# Substitutions in a nanobody designed against a bacterial glycoside hydrolase

The target is a bacterial protein of glycoside hydrolase family 13, and the sequence used here may represent a single domain of it. Its modelled binding site spanned strands and loops, with aromatic side chains lying among polar and acidic ones.

Target sequence: MATKAKSTKKTTKKTVKKKTVPSTEFSLHAPNVNEVYLAGNFNNWQPDAKDYRLRKFKDGTWKKVLKLKPGRYEYQFIVDGQWWCDPKNDNRVTNEYCTQNCVIEVK

Starting nanobody sequence: QVQLQESGGGLVQSGGSLRLSCAASRNDFSFILMGWYRQAPGNQRELVASIMSNGYTFYVDSVKGRFTISRDIAENTVYLQMNSLNPEDTAVYYCKGFLFEGGRLKSYWGKGTQVTVSS

Folding the sequences together gives this model.
Amino acid sequence: MATKAKSTKKTTKKTVKKKTVPSTEFSLHAPNVNEVYLAGNFNNWQPDAKDYRLRKFKDGTWKKVLKLKPGRYEYQFIVDGQWWCDPKNDNRVTNEYCTQNCVIEVK
Amino acid sequence: QVQLQESGGGLVQSGGSLRLSCAASRNDFSFILMGWYRQAPGNQRELVASIMSNGYTFYVDSVKGRFTISRDIAENTVYLQMNSLNPEDTAVYYCKGFLFEGGRLKSYWGKGTQVTVSS
Repeated sequence: MATKAKSTKKTTKKTVKKKTVPSTEFSLHAPNVNEVYLAGNFNNWQPDAKDYRLRKFKDGTWKKVLKLKPGRYEYQFIVDGQWWCDPKNDNRVTNEYCTQNCVIEVK
Repeated sequence: QVQLQESGGGLVQSGGSLRLSCAASRNDFSFILMGWYRQAPGNQRELVASIMSNGYTFYVDSVKGRFTISRDIAENTVYLQMNSLNPEDTAVYYCKGFLFEGGRLKSYWGKGTQVTVSS
């Protein structure tokens, strides 16, 4: 009868991979709007193209997931061509025009 | 069709000032966001400053305290006041505007204006 193959090295090399940056979800419940974009200091307030357009789900919630390094970020939504603070986020700062940006702390 | 036209570029000595203007071809709409970008030879085009329709402004770190973006809503025009210029500010400066149009956010670029800062 065949002899068993020997020795399984149990030394698993732990590969450090950069792709484990935590995901941060931005969401807005707005069932009656047509388009939602995201802008903030993470994109230099430039809501270009598909990277910063939210996807609408069946329940009327708009979502976008970004991979952000740990840090402090300020943002707003653009809802059908108008700037909105995130209504779910009470962590806000007044900008130099006496309006507010929402703050998220990514850990 | 929306067109953007920059003006006010030129040659200036280090420490000097320039004021750029960017006018839209029509004023029967408002951009939700306008911005200034610049491109030095051999580099990618980069954001310099932007202004939202609600008046909020953003500046990249290299120009904070030296540059001021502003706009004239009635003339559909955006400005960039550039003070304390140095040779690293040499670039073609481009205006960009975002407009909500046909249910989608679209962007428009100007043709650019050359800024040259001599030492």

Residues are numbered sequentially along each chain, without an antibody numbering scheme. In the starting complex, the binder's CDR1 loop lay against target Ile78 and Trp83, CDR2 covered target Trp45 and Asn95 to Tyr97, and CDR3 reached target Glu35, Tyr37, Pro47, Asp48 and Asp80. All structures and outcomes here came from a prediction model, and real binding may differ. Each trial was compared with the parent sequence, meaning the best design up to that point.

## Trial 1: Ile32Leu

Binder Ile32, in CDR1, rested against target Ile78, Gly81, Gln82 and Trp83 and made a backbone hydrogen bond to Trp83. With its isomer leucine in place, predicted binding was essentially unchanged, and the parent sequence was kept. The variant could not be placed reliably, so its contacts were unknown, but similar size and hydrophobicity may explain the tolerance.

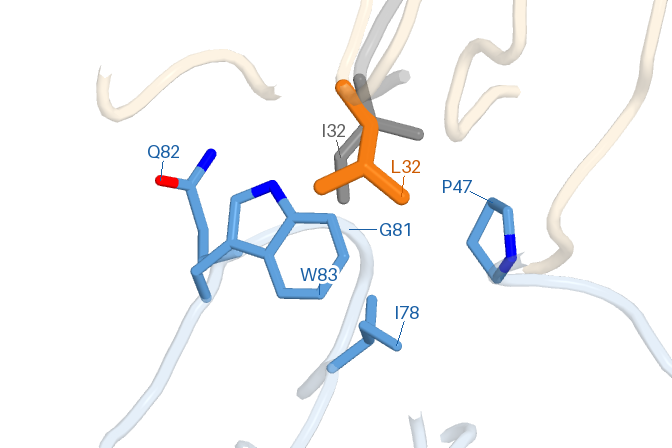
Ile32Leu is shown with the old side chain in gray, the new one in orange, and target Pro47, Ile78, Gly81, Gln82 and Trp83 in blue. The close-ups each come from a single predicted structure, whose polar contacts are dashed; some don't hold up in repeat predictions, and the text doesn't count them.

## Trial 2: Ile32His/Gly103Asp

Histidine replaced the same isoleucine, while aspartate replaced CDR3 Gly103, which only grazed target Glu35. The pair ranked lower and was dropped. No dependable pose emerged. A polar ring might suit the patch around target Ile78 poorly, and aspartate might repel Glu35, but this trial could not separate the effects.

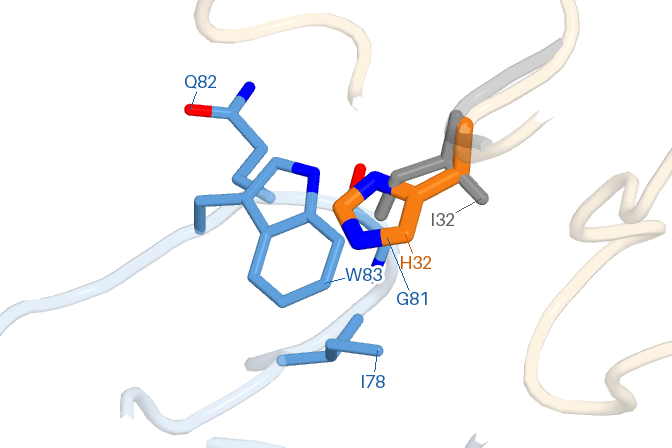
Ile32His is overlaid on the parent's pose beside target Ile78, Gly81, Gln82 and Trp83.

## Trial 3: Gly55Arg/Leu105Asp

CDR2 Gly55, whose backbone hydrogen-bonded to target Tyr97, became arginine. CDR3 Leu105, which touched target Tyr37 and Pro47 and made a backbone hydrogen bond to that tyrosine, became aspartate. The variant underperformed in silico and was set aside, its placement uncertain. A carboxylate would probably be a poor partner for those two rings, although arginine might also have disturbed a backbone shape that glycine allowed.

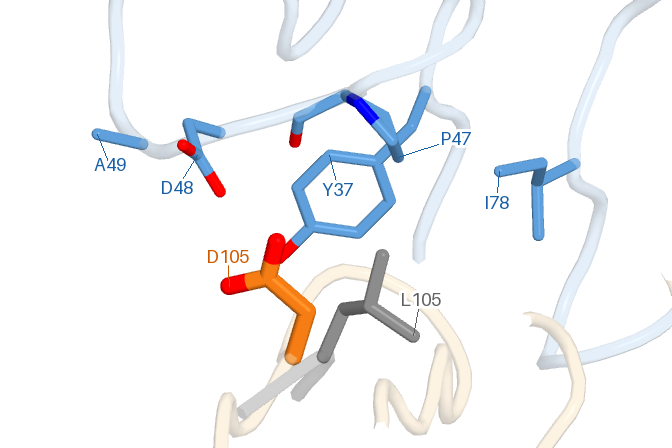
Leu105Asp is superimposed on the parent's pose near target Tyr37, Pro47 and Asp48.

## Trial 4: Ile32Tyr/Ser53His

Tyrosine replaced binder Ile32 at the patch around target Ile78, and histidine replaced CDR2 Ser53, which lightly brushed target Trp83. Predicted binding was reduced, so neither was kept. Without a trustworthy pose the cause remained open, though either ring could have crowded the space around Trp83.

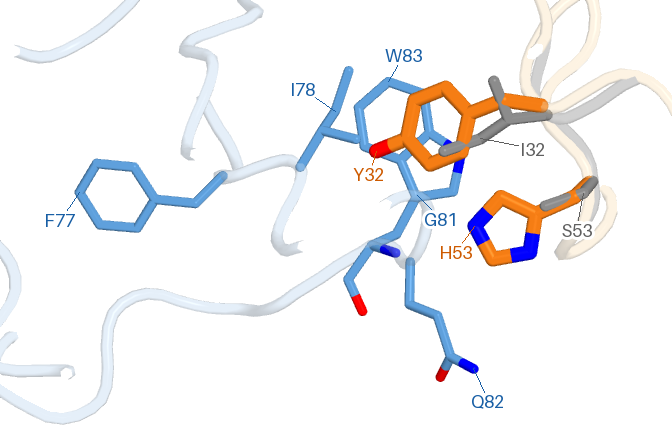
Ile32Tyr/Ser53His is laid onto the parent's pose with target Phe77, Ile78, Gly81, Gln82 and Trp83.

## Trial 5: Gly103Asp

Binder Gly103, at the fringe of target Glu35, was now changed to aspartate alone. This substitution was expected to reduce affinity and was discarded. Its contacts could not be assigned, leaving charge repulsion and lost loop flexibility as possible causes. Because it was unfavorable by itself, the decline in trial 2 could not be pinned on histidine.

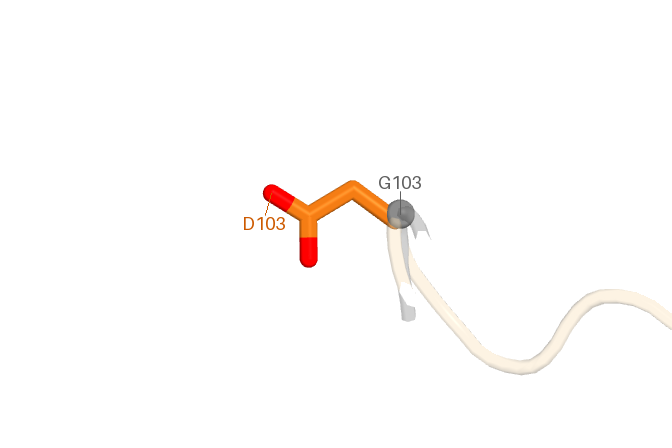
Gly103Asp is overlaid on the parent's pose, with no target residue near enough to be drawn.

## Trial 6: Ser53Val

Binder Ser53, in marginal contact with target Trp83, became valine. The design ranked lower, and serine stayed. The model gave no reliable arrangement to inspect. Together with the histidine variant, the result suggested that this position might have little room for a larger side chain.

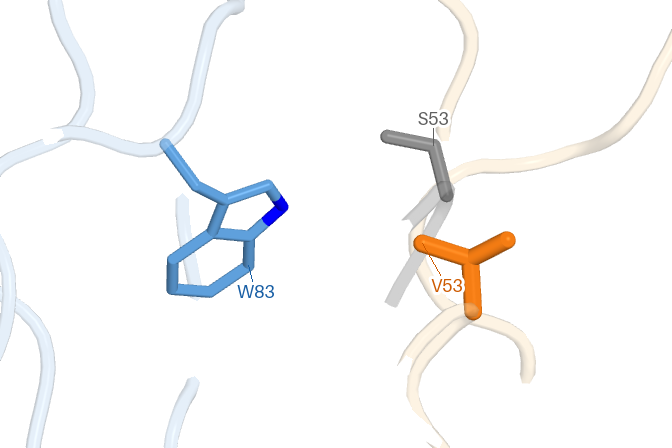
Ser53Val is shown beside target Trp83.

## Trial 7: Asn54Gln/Tyr56Met

In CDR2, glutamine replaced Asn54, which only skimmed target Gln76, Trp83, Tyr97 and Thr99. Methionine replaced Tyr56, which lay against target Trp45 and Asn95. The pair outperformed the parent sequence in silico, and both substitutions were carried forward.

Gln54 now packed against Trp83, while Met56 kept the tyrosine's partners. Elsewhere, packing was lost between binder Ile32 and target Trp83, binder Leu33 and target Gln46, and binder Leu47 and target Asn44. Glutamine's extra methylene may have helped it reach the tryptophan, and flexible methionine may have fitted more easily than a rigid ring, but neither was tested alone.

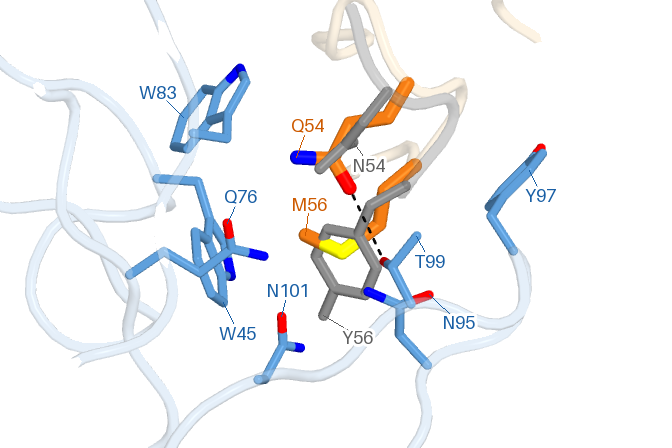
Asn54Gln/Tyr56Met is shown among target residues including Trp45, Trp83, Asn95 and Thr99.

## Trial 8: Ile32Leu/Phe98Leu

Leucine replaced both CDR1 Ile32 and CDR3 Phe98. In this parent sequence, Ile32 touched target Ile78 and Gly81 and held its backbone bond to Trp83, while Phe98 leaned on target Pro47. Predicted binding improved, and the variant became the parent sequence.

Leu32 kept those contacts and added packing against target Pro47 and Trp83, and Leu98 reached both Pro47 and Asp48. Target Asp48 also gained contact with binder Leu105 and a hydrogen bond from binder Ser107. In exchange, binder Leu33 left target Trp83, binder Phe58 left target Trp45, and binder Ser50 lost a hydrogen bond to target Gln46. The leucines may have let the loops settle around Pro47. Ile32Leu had been neutral alone, hinting at a role for Leu98 or the combination, but that test used a different parent sequence.

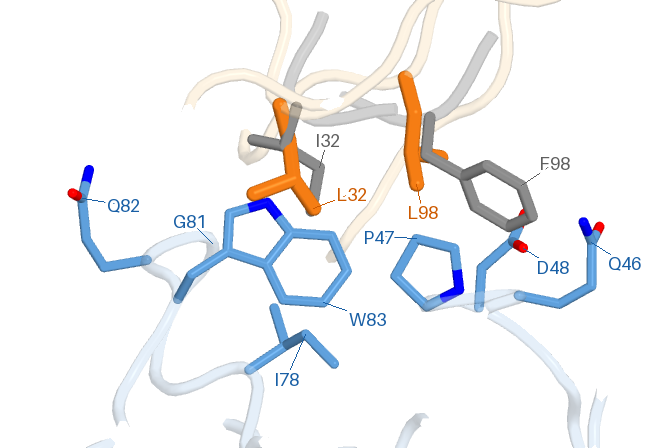
Ile32Leu/Phe98Leu is shown with target residues including Pro47, Asp48, Ile78 and Trp83.

## Trial 9: Gln54Glu

Binder Gln54, which by now both packed against and hydrogen-bonded to target Trp83, became glutamate. The variant ranked far lower and was rejected. Its pose was unresolved. Glutamate has nearly the same shape but carries a negative charge and lacks the amide's hydrogen bond donor, so partly burying that charge was a plausible cost.

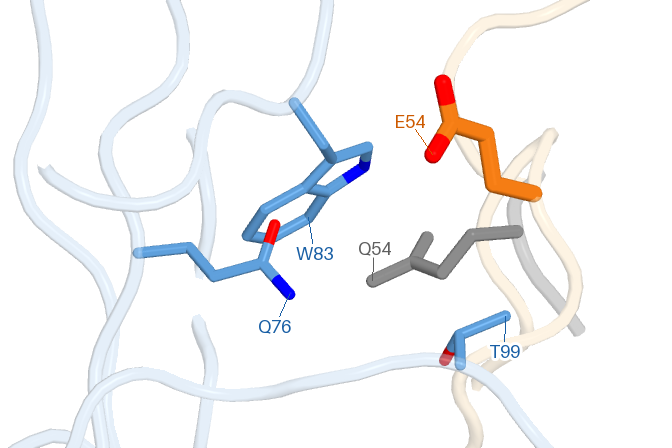
Gln54Glu is shown near target Gln76, Trp83 and Thr99.

## Trial 10: Phe100Leu/Arg104Asn

In CDR3, leucine replaced Phe100, which covered target Asp80 and Gly81, and asparagine replaced Arg104, which scarcely reached target Glu35. The pair was expected to reduce affinity greatly and was not retained. New contacts could not be read with confidence. A flat ring may have suited the backbone exposed at Gly81, and arginine may have complemented the nearby acids, so either loss could have mattered.

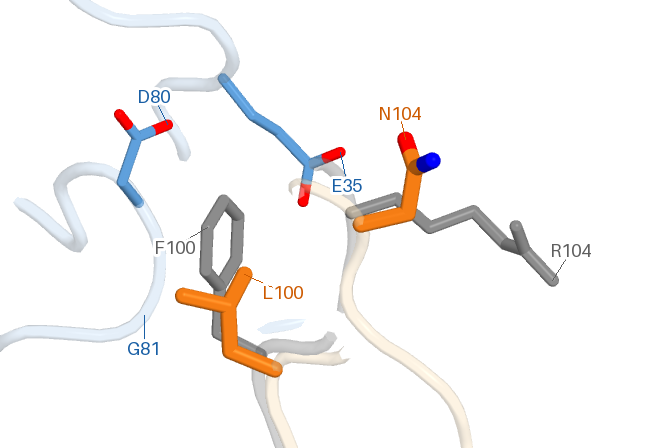
Phe100Leu/Arg104Asn is shown with target Glu35, Asp80 and Gly81.

## Trial 11: Met56Tyr/Leu105Tyr

Tyrosine replaced binder Met56, which touched target Trp45 and Asn95. It also replaced binder Leu105, which now touched target Tyr37 and Asp48 and made a backbone hydrogen bond to Glu35. Predicted binding was sharply reduced, and the parent sequence stood. No convincing placement was found. Either ring might have been too bulky or rigid for a space filled by an aliphatic side chain.

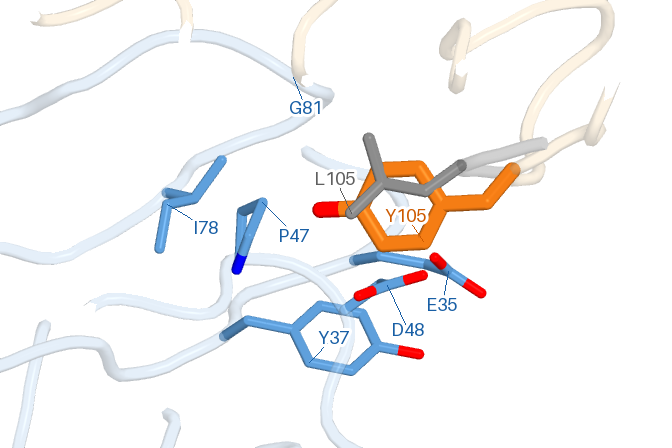
Leu105Tyr is shown among target residues including Glu35, Tyr37, Pro47 and Asp48.

## Trial 12: Met56Tyr/Leu98Phe

Two starting residues were restored: tyrosine for binder Met56, beside target Trp45 and Asn95, and phenylalanine for binder Leu98, beside target Pro47 and Asp48. The variant underperformed by a wide margin in silico and was dropped.

Both rings kept the same partners, while target Pro47 lost contact with binder Leu32 and gained it with binder Leu105. These small shifts did not explain so large a decline. The result nevertheless supported keeping Met56 and Leu98, without showing which mattered more.

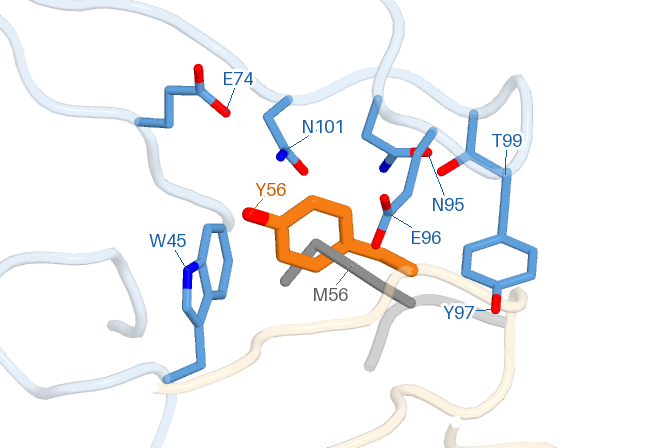
Met56Tyr is shown with target residues including Trp45, Asn95, Glu96 and Tyr97.

## Trial 13: Leu33Tyr

CDR1 Leu33, which now rested on target Pro47, became tyrosine. This single substitution was expected to enhance affinity and joined the parent sequence.

Tyr33 still contacted Pro47. Binder Phe58 regained target Trp45, while the hydrogen bond from binder Ser107 to target Asp48 disappeared. Aromatic rings often stack well against proline, which may explain the gain, although the restored tryptophan contact could also have contributed.

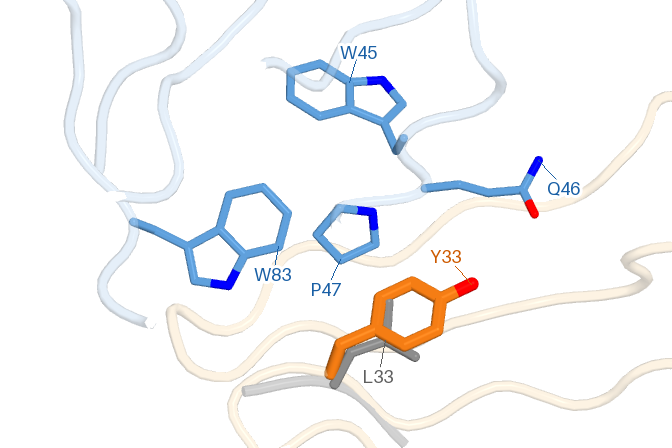
Leu33Tyr is shown beside target Trp45, Gln46, Pro47 and Trp83.

## Trial 14: Tyr33Phe/Leu105Ile

Phenylalanine replaced binder Tyr33 over target Pro47, and isoleucine replaced binder Leu105 next to target Tyr37 and Asp48. The design ranked about level with the parent sequence, which was retained.

Phe33 stayed on Pro47. Ile105 kept target Tyr37 and the backbone bond to Glu35 but no longer touched Asp48, and binder Gln54 lost its hydrogen bond to target Trp83. Unless opposing effects cancelled, the ring at position 33 probably mattered more than its hydroxyl.

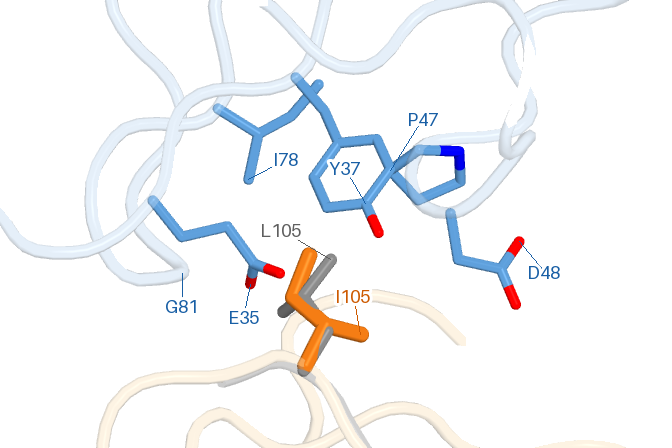
Leu105Ile is shown with target residues including Glu35, Tyr37 and Asp48.

## Trial 15: Phe29Ile/Phe58Asn

CDR1 Phe29, which had no consistent target contact, became isoleucine. CDR2 Phe58, which lay against target Asn44 and Trp45, became asparagine. Predicted binding was about the same, and neither was adopted. Asn58 still touched Trp45 and hydrogen-bonded to the backbone of Asn44, so a polar bond may have compensated for the missing ring.

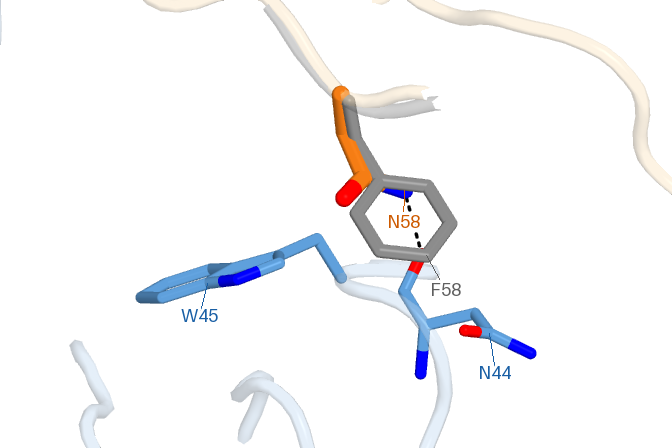
Phe58Asn is shown beside target Asn44 and Trp45.

## Trial 16: Ser50Asn/Phe58Asn

Asparagine replaced two CDR2 residues: Ser50, now without a persistent target partner, and Phe58, against target Asn44 and Trp45. The variant performed comparably in silico, leaving the parent sequence in place. Both asparagines hydrogen-bonded to the backbone of Asn44, and Asn58 touched Trp45. The new bonds may only have repaid the cost of removing water from those polar groups.

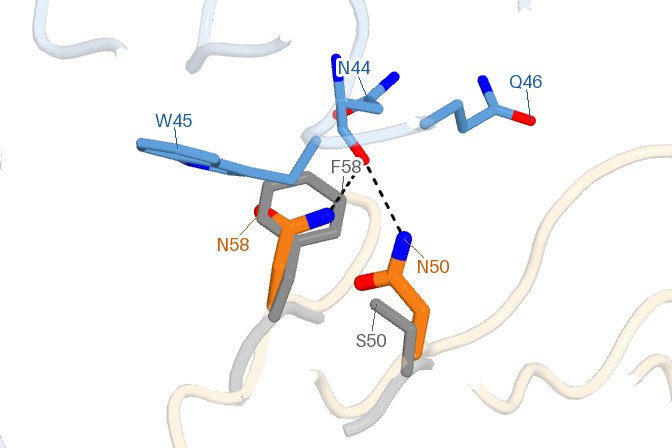
Ser50Asn/Phe58Asn is shown with target Asn44, Trp45 and Gln46.

## The final design

The best design was the one from trial 13, carrying Ile32Leu/Leu33Tyr/Asn54Gln/Tyr56Met/Phe98Leu. It ranked far higher than the starting nanobody, and its interface was predicted with moderate confidence.

Final sequence: QVQLQESGGGLVQSGGSLRLSCAASRNDFSFLYMGWYRQAPGNQRELVASIMSQGMTFYVDSVKGRFTISRDIAENTVYLQMNSLNPEDTAVYYCKGLLFEGGRLKSYWGKGTQVTVSS

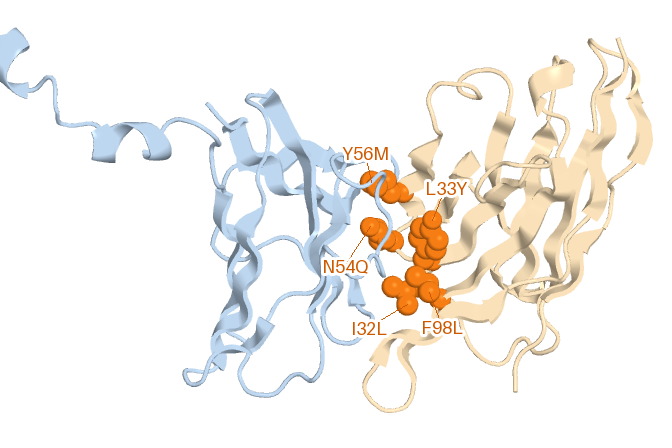
The final complex is shown with the target in pale blue, the binder in pale orange, and side chains that differ from the start as orange spheres.

## What this target wants from a binder

The predictions favored uncharged, closely fitting side chains around target Trp45, Pro47 and Trp83. On the binder, that meant leucine at 32 bridging Pro47 and Trp83, an aromatic ring at 33 over Pro47, and neutral glutamine at 54 against Trp83. Methionine at 56 and leucine at 98 were jointly preferred to their aromatic predecessors. Leucine or isoleucine served at 105 against target Tyr37, and position 58 accepted phenylalanine or asparagine. The predictions also favored keeping binder Phe100 and Arg104, which were tested only together.

Other modelled contacts came from positions that were never varied. Binder Met52 spanned the two target tryptophans, binder Thr57 hydrogen-bonded to target Glu96, and binder Lys96 formed a salt bridge with target Asp48. The binder's framework residues Tyr37 and Leu47 met target Gln46.

The clearest thing to avoid was added negative charge near this already acidic site: it was predicted to be unfavorable alone at binder positions 54 and 103, and as part of a pair at 105. The predictions also disfavored a larger residue at 53 and, less certainly because they came with other substitutions, rings at 32 or 105.